# Mutating a minibinder against a YbgC/YbaW family protein

The target was a YbgC/YbaW family acyl-CoA thioesterase from Planctomycetota. Its site comprised an exposed strand, a neighboring helix and surrounding loops, which a 93-residue minibinder met mainly with one strand and two helices.

Target sequence: MTVAKHETSVRVRYAETDRMGIVYHGNYFQYFEIGRTEAMRSLGATYRALEERGFALAVVECAANFRAAAKYDDELRIVTIPAPAGRVRLRFDYEIWRGEKLLCEGFTVLACLREGKPVELPPEIRAMIGTA

Starting binder: RRRRRRRRRRLDGDDGEELDDGMRVDIRMSSDEDTGTVDIDISVEVPKPSLQRRALRFAISLLRSIRPYDNTHIHIRIFGAEDLFHLLDARDH

This is the structural model for those sequences.
Amino acid sequence: MTVAKHETSVRVRYAETDRMGIVYHGNYFQYFEIGRTEAMRSLGATYRALEERGFALAVVECAANFRAAAKYDDELRIVTIPAPAGRVRLRFDYEIWRGEKLLCEGFTVLACLREGKPVELPPEIRAMIGTA
Amino acid sequence: RRRRRRRRRRLDGDDGEELDDGMRVDIRMSSDEDTGTVDIDISVEVPKPSLQRRALRFAISLLRSIRPYDNTHIHIRIFGAEDLFHLLDARDH
């Protein structure tokens, strides 16, 4: 099984940190969103295209393990790995690196909605996560 | 392991735990002295799916009052009142 890894980079900004320059834990979920959005774009399944067809993806679960702190002005690599999570859900796994040091790992699970109701993932999303 | 400690936050109301739009929030924090790990579990029940983004933003906002320590695990779940998402996934076996 081939696992598609997507990488993007961000530079930590002052607004993302506490008074000592340490990134708040909550901001890592924003880094996850950045990685997820770019991964979906690279696979041809942009949020914009889905929304134009009336679909929405909403996070229903997320988690993160914080191993070491990111600091103001660090350059972070966000590694994003899409994965299946059922007929109505999509999972992404994340790693956040500073150089060769893993700072954080986690996941998000998103549910597919249409007109505010849960629906099955559209075909282009299922193709993105490696369906038969 | 039977022993668990519950920590209630005063920010979002009392034992009613309801917020503006009818969201209900539970926060649990614990630590393991042997590993030094801190676990934070936040669950938000929403009365309708359109509130899920607000619920997520709210849960994340609660983390700003917590110092960013190493060896911390944070888990956030957002449920619908009927938990319809889990029912659909269960039928996908």

All structures were computed, and each outcome came from comparing predicted interfaces rather than from measurement. Every mutation was made in the binder, on the best design so far, called the working design.

## Round 1: Asp70Gln and Leu88Ile

The binder's loop residue Asp70 rested against target Arg67, and its second-helix Leu88 against target Val88 and Pro118. Basically, the pair left predicted binding about where it was, and neither mutation was kept.

Gln70 only grazed target Phe66 and Arg67, and Ile88 had no lasting contact, suggesting that the original contacts contributed little.

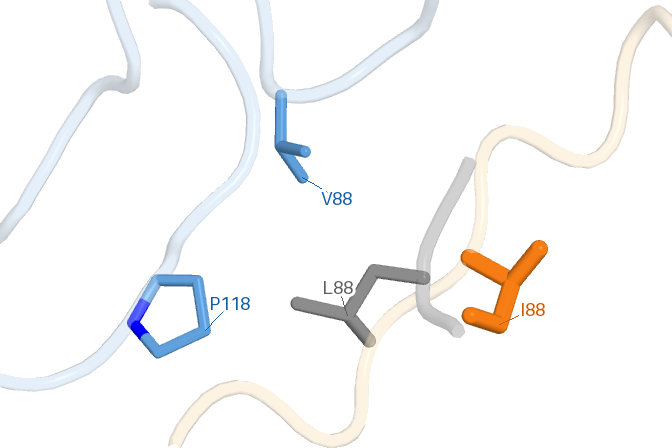
Leu88Ile near target Val88 and Pro118, with the old side chain gray, the new one orange and target residues blue. Dashes in these pictures mark polar contacts in a single prediction; the text follows the consensus of the predictions, so the two can differ.

## Round 2: Ile74Glu and Ile78Val

Both isoleucines lay in the binder's interface strand, hydrogen bonded backbone to backbone with target Ala64 and Val60, respectively. Ile74 also nestled among target His25, Phe29 and Phe66. Against the target, these mutations made for a far worse predicted binder and were dropped.

The variant could not be placed reliably, so its contacts were unknown. Burying a charge among aromatic rings was the likeliest problem, though Ile78Val may have contributed.

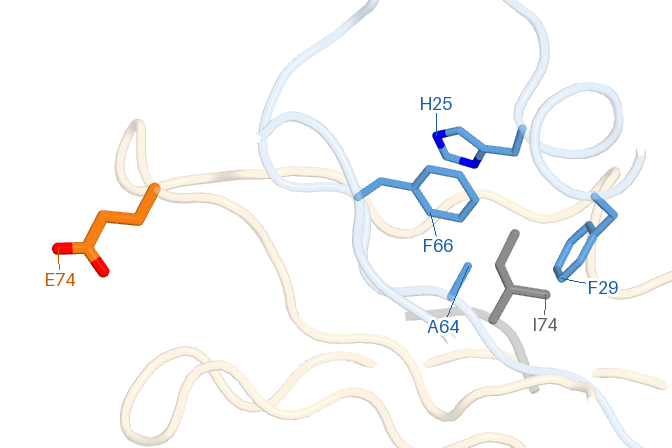
Ile74Glu laid onto the earlier design's pose, with target His25, Phe29, Ala64 and Phe66.

## Round 3: Arg53Asn and Asp70Tyr

Arg53, in the binder's first helix, formed a salt bridge with target Glu51, while Asp70 touched target Arg67. Compared with the working design, the variant showed a gain in predicted affinity, and both mutations were carried forward.

Asn53 gave up the salt bridge and merely brushed target Ala58. Tyr70 lay against target Arg67 and Ala68. The broader ring or the removal of a long, flexible arginine could have helped, but their effects were not separated.

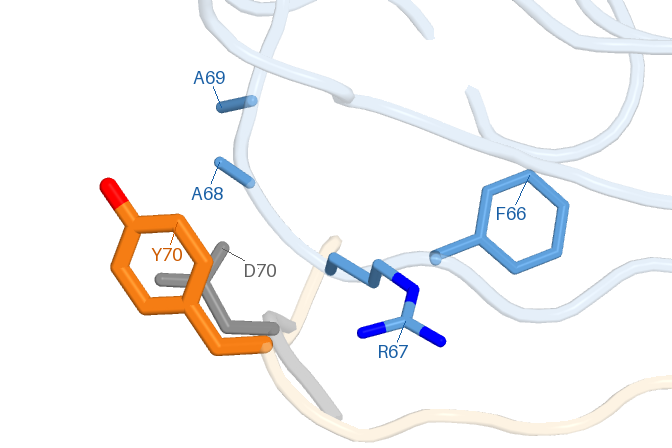
Asp70Tyr beside target Phe66, Arg67, Ala68 and Ala69.

## Round 4: Pro49Ala and His73Thr

The binder's first-helix Pro49 touched target Gly116, and its strand residue His73 hydrogen bonded to target Asn65. The variant's modelled grip was looser than before, so it was set aside.

Ala49 touched target Leu113 and Gly116, but Thr73 hardly reached target Asn65. Binder Pro68 also lost contact with target Ile22, as did binder Thr72 and Ile74 with target His25. Threonine was perhaps too short to replace the histidine's hydrogen bond.

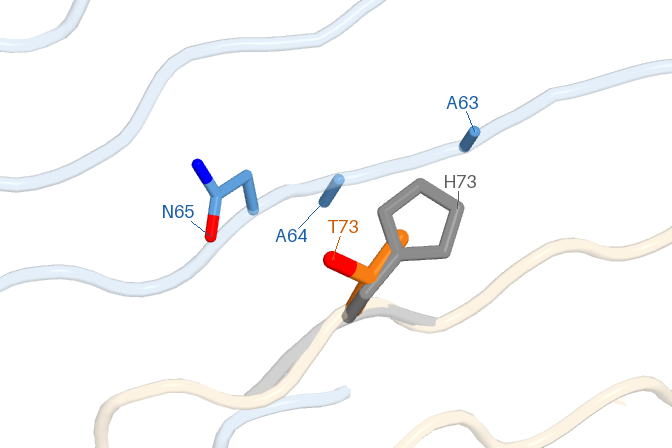
His73Thr with target Ala63, Ala64 and Asn65.

## Round 5: Pro49Asn and Leu56Phe

In the binder's first helix, Pro49 met target Gly116 and Leu56 met target Val59. The variant was predicted to bind about as well and was not adopted.

Asn49 touched target Lys117, and Phe56 spread across target Phe29, Val59 and Cys62. Other contacts came and went, with binder Ile76 losing target Phe29. The larger ring seemingly traded one piece of packing for another.

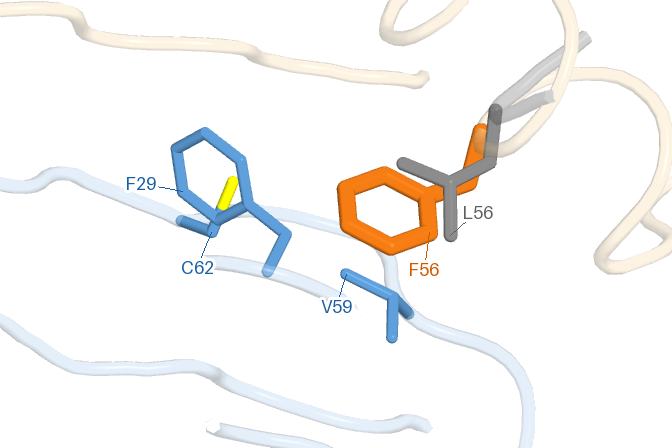
Leu56Phe with target Phe29, Val59 and Cys62.

## Round 6: Leu88Val and Arg91Lys

Binder Leu88 leaned on target Val88 and Pro118, while Arg91, in the following loop, skimmed target Arg87. The mutations likely left complex formation unaffected, and the working design stood.

The smaller valine kept both partners, and Lys91 had no stable one. This edge of the interface appeared tolerant of conservative changes.

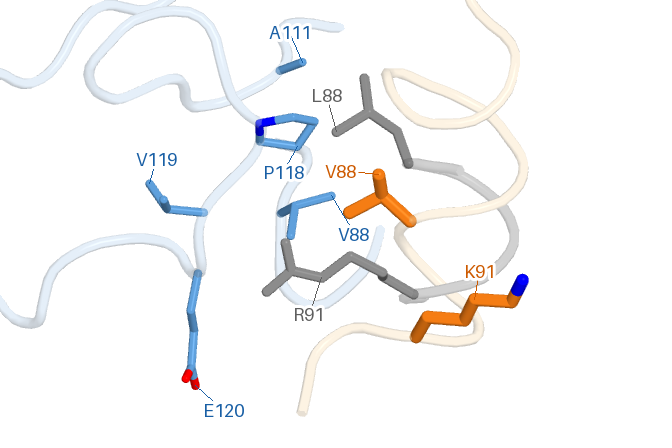
Leu88Val and Arg91Lys near target Val88, Pro118 and Glu120.

## Round 7: Leu56Ile and Ile76Leu

Binder Leu56 touched target Val59. On the binder's strand, Ile76 fitted against target Phe29 and Cys62 and paired with the latter's backbone. Basically, the two swaps pushed predicted binding sharply downward and were discarded.

Both new residues retained the same partners, so the contacts did not explain the loss. Leucine and isoleucine branch differently, which can alter fit, and leucine generally prefers helices while isoleucine prefers strands. Both swaps opposed that preference, which may have mattered.

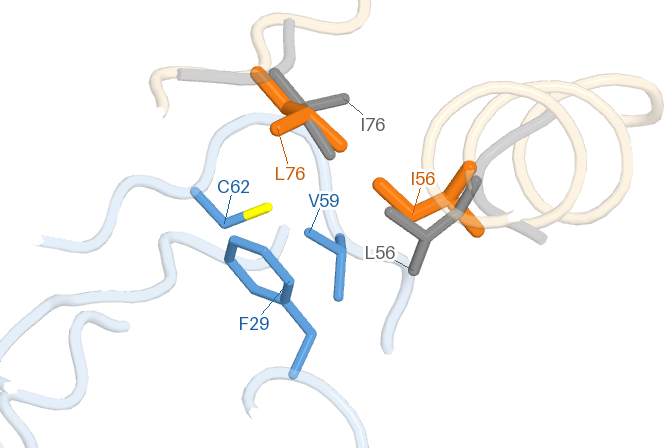
Ile76Leu and Leu56Ile with target Phe29, Val59 and Cys62.

## Round 8: Pro68Leu and Arg77Ala

The binder's loop residue Pro68 sat against target Ile22 and His25, and its strand residue Arg77 against target Glu61. The mutations made for a worse predicted binder and were not kept.

Leu68 held only target His25, Ala77 scarcely reached target Val60 and Glu61, and binder Tyr70 lost target Arg67. A less rigid loop, or the missing positive charge beside the glutamate, could have been responsible.

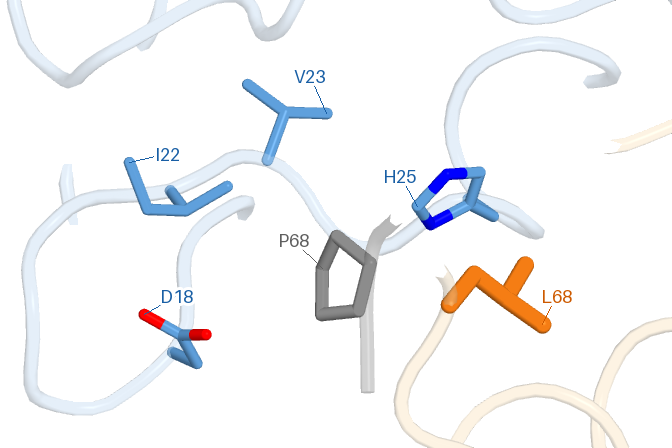
Pro68Leu with target Asp18, Ile22, Val23 and His25.

## Round 9: Leu63Gln and Ile74Val

Leu63, in the binder's first helix, covered target Gly26 and Phe29, while binder Ile74 met target His25, Phe29 and Phe66. Relative to the working design, the variant showed a large loss of predicted affinity and was rejected.

Gln63 touched target His25 instead. Val74 kept its backbone bond but reached only Phe66 of the three target rings. With one residue now polar and the other shorter, neither covered target Phe29, which probably weakened the hydrophobic center of the interface.

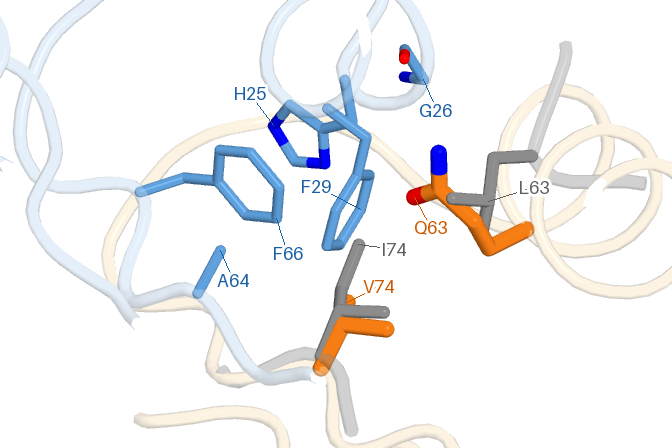
Ile74Val and Leu63Gln with target His25, Gly26, Phe29, Ala64 and Phe66.

## Round 10: Tyr70Asn and Leu84Met

Binder Tyr70 lay on target Arg67 and Ala68, and Leu84, in the second helix, on target Pro118. The variant's computed grip was no tighter or looser than before, so the working design stayed.

Met84 preserved the hydrophobic contact, whereas Asn70 only skirted the target. This hinted that the tyrosine ring was dispensable, unless methionine compensated for it.

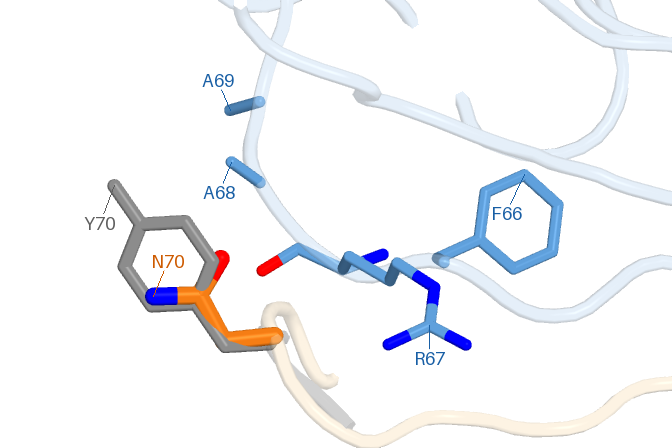
Tyr70Asn beside target Phe66, Arg67, Ala68 and Ala69.

## Round 11: Leu56Arg and Asp89Glu

Binder Leu56 rested on target Val59, and Asp89, in the second helix, formed a salt bridge with target Arg89. The variant was predicted to bind worse and was dropped.

Arg56 still touched the valine but brought a charge to a nonpolar spot. Glu89 lost the salt bridge despite keeping its charge, perhaps because its extra length misplaced the carboxylate. Either change could account for the decline.

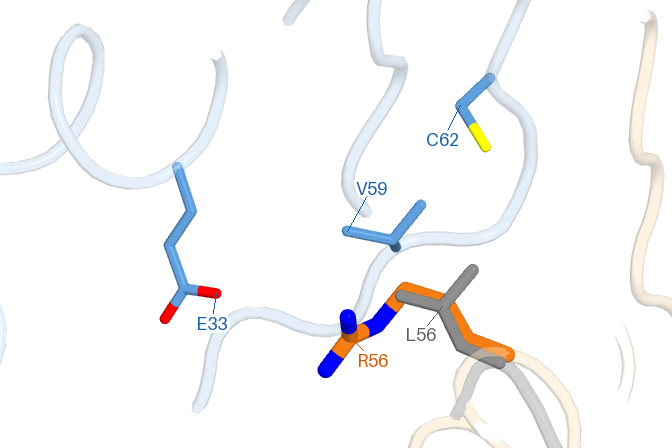
Leu56Arg with target Glu33, Val59 and Cys62.

## Round 12: Asn53Asp and Pro68Glu

Binder Asn53 lightly touched target Ala58, and Pro68 lay against target Ile22 and His25. In the prediction, the pair strongly disfavored complex formation, and it was discarded.

Neither acidic residue found a steady partner, and the binder shifted. Its Gln52 lost target Ala58, its Leu63 lost target Phe29, and its Tyr69 lost a backbone hydrogen bond to target His25. As in round 8, removing the proline may have unsettled the loop, though that change was never tested alone.

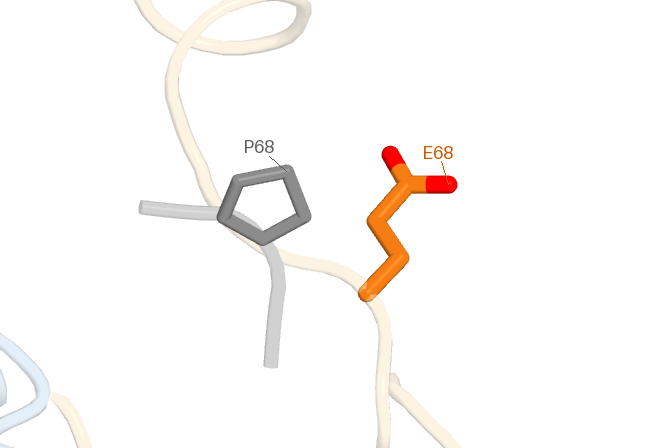
Pro68Glu, with the old binder laid onto the new pose and no target residue near enough to draw.

## Round 13: Arg77Lys and Phe85Tyr

Binder Arg77 ran alongside target Glu61, and Phe85, in the second helix, touched target Val60. Basically, the mutations moved predicted binding neither way and were not retained.

Lys77 only grazed target Val60 and Glu61, and Tyr85 had no consistent contact. Close packing seemed unnecessary at either position, while lysine may have preserved a useful attraction to the glutamate.

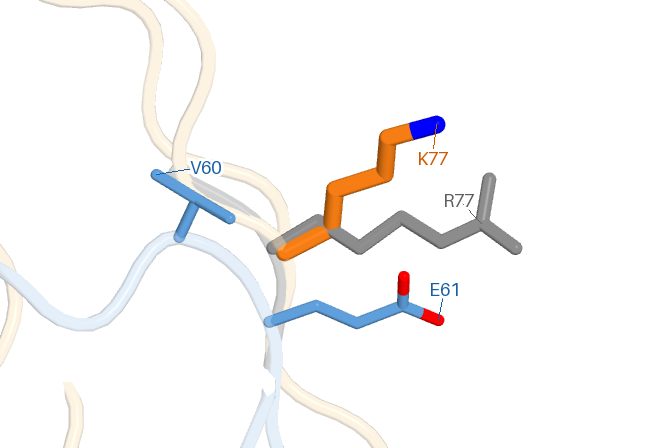
Arg77Lys beside target Val60 and Glu61.

## Round 14: Ile76Val and Leu88Ile

Binder Ile76 contacted target Phe29 and Cys62, and Leu88 contacted target Val88 and Pro118. Against the target, the pair made for a worse modelled binder and was set aside.

Val76 kept its backbone bond and packing with target Cys62 but no longer reached the phenylalanine. Ile88 touched target Arg89 and Pro118. Because Leu88Ile had been part of a neutral pair in round 1, the shortened side chain at 76 was the likelier cause.

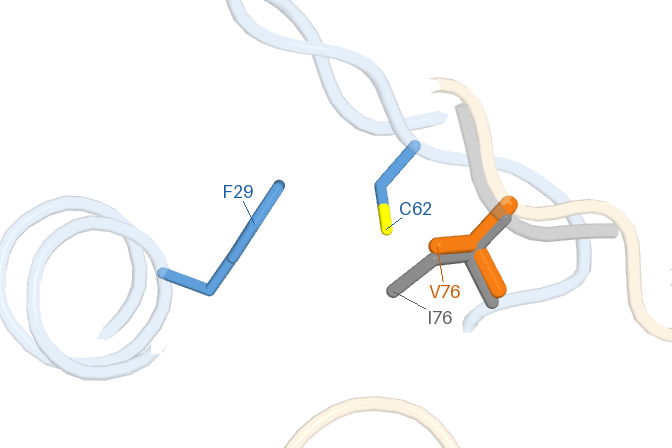
Ile76Val with target Phe29 and Cys62.

## Round 15: Arg64Asn and Tyr69His

The binder's first-helix Arg64 leaned on target Tyr24, and the backbone of its loop residue Tyr69 hydrogen bonded to target His25. Compared with the working design, the variant gained predicted affinity, and both mutations were carried forward.

Asn64 packed against target Tyr24 and Gly26 and added hydrogen bonds to the target's Gly26 backbone and Asn27. His69 kept the existing backbone bond. A short amide plausibly suited the polar groups at the start of the target helix, although His69 may have shared the credit.

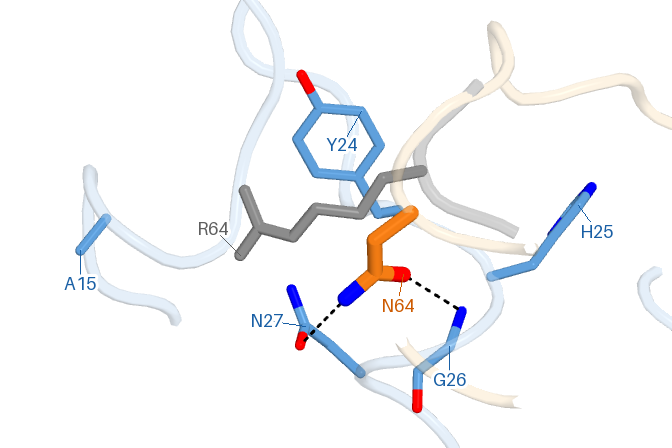
Arg64Asn with target Tyr24, His25, Gly26 and Asn27.

## Round 16: Pro49Ile and Arg77Pro

Binder Pro49 now touched target Leu113 and Gly116, and Arg77 lay beside target Glu61. The variant's predicted grip was looser than before, and it was not kept.

Ile49 held the same partners, but Pro77 made only glancing contact, and binder Ile74 lost target Phe29. Proline lacks both a positive charge and a backbone NH, and it may have distorted the pairing strand.

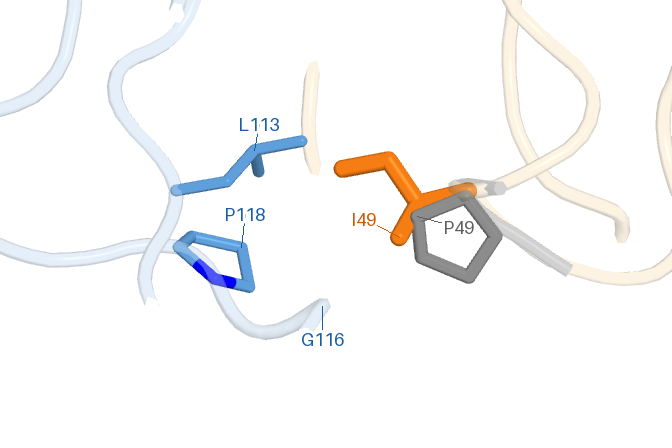
Pro49Ile with target Leu113, Gly116 and Pro118.

## The final design

The best design overall came from round 15. It carried Arg53Asn, Arg64Asn, Tyr69His and Asp70Tyr, had a confidently modelled interface, and was predicted to bind better than the starting binder.

Final binder: RRRRRRRRRRLDGDDGEELDDGMRVDIRMSSDEDTGTVDIDISVEVPKPSLQNRALRFAISLLNSIRPHYNTHIHIRIFGAEDLFHLLDARDH

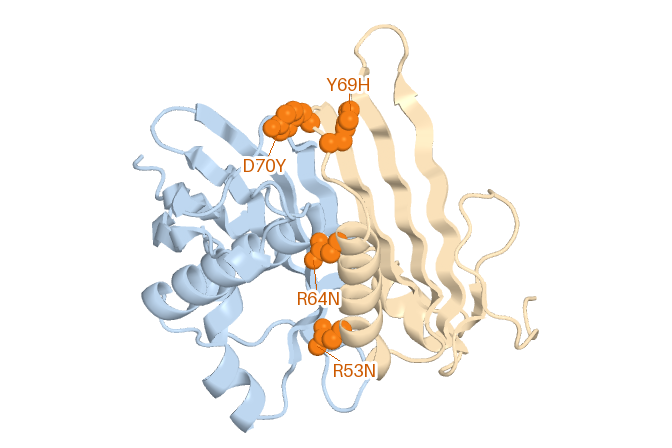
The final complex, with the target pale blue, the binder pale orange and side chains that differ from the start as orange spheres.

## What this target wants from a binder

The predictions favored a binder strand, positions 71 to 78, paired with the target backbone from Val60 to Phe66. They also favored hydrophobic cover for target Phe29, supplied by binder Ile60, Leu63, Ile74 and Ile76, with leucine or phenylalanine nearby at 56.

Around that center, the preferred binder had a short amide at 64 for target Gly26 and Asn27, proline at 68, histidine at 73 for target Asn65, a positive residue at 77 near target Glu61, and aspartate at 89 for target Arg89. Binder positions 70, 84, 85, 88 and 91 appeared more forgiving.

The predictions argued against charged or polar residues in the hydrophobic center, shortening or rebranching its isoleucines, replacing the loop proline, and putting proline in the strand. Since all mutations came in pairs, each single-position preference remained an inference.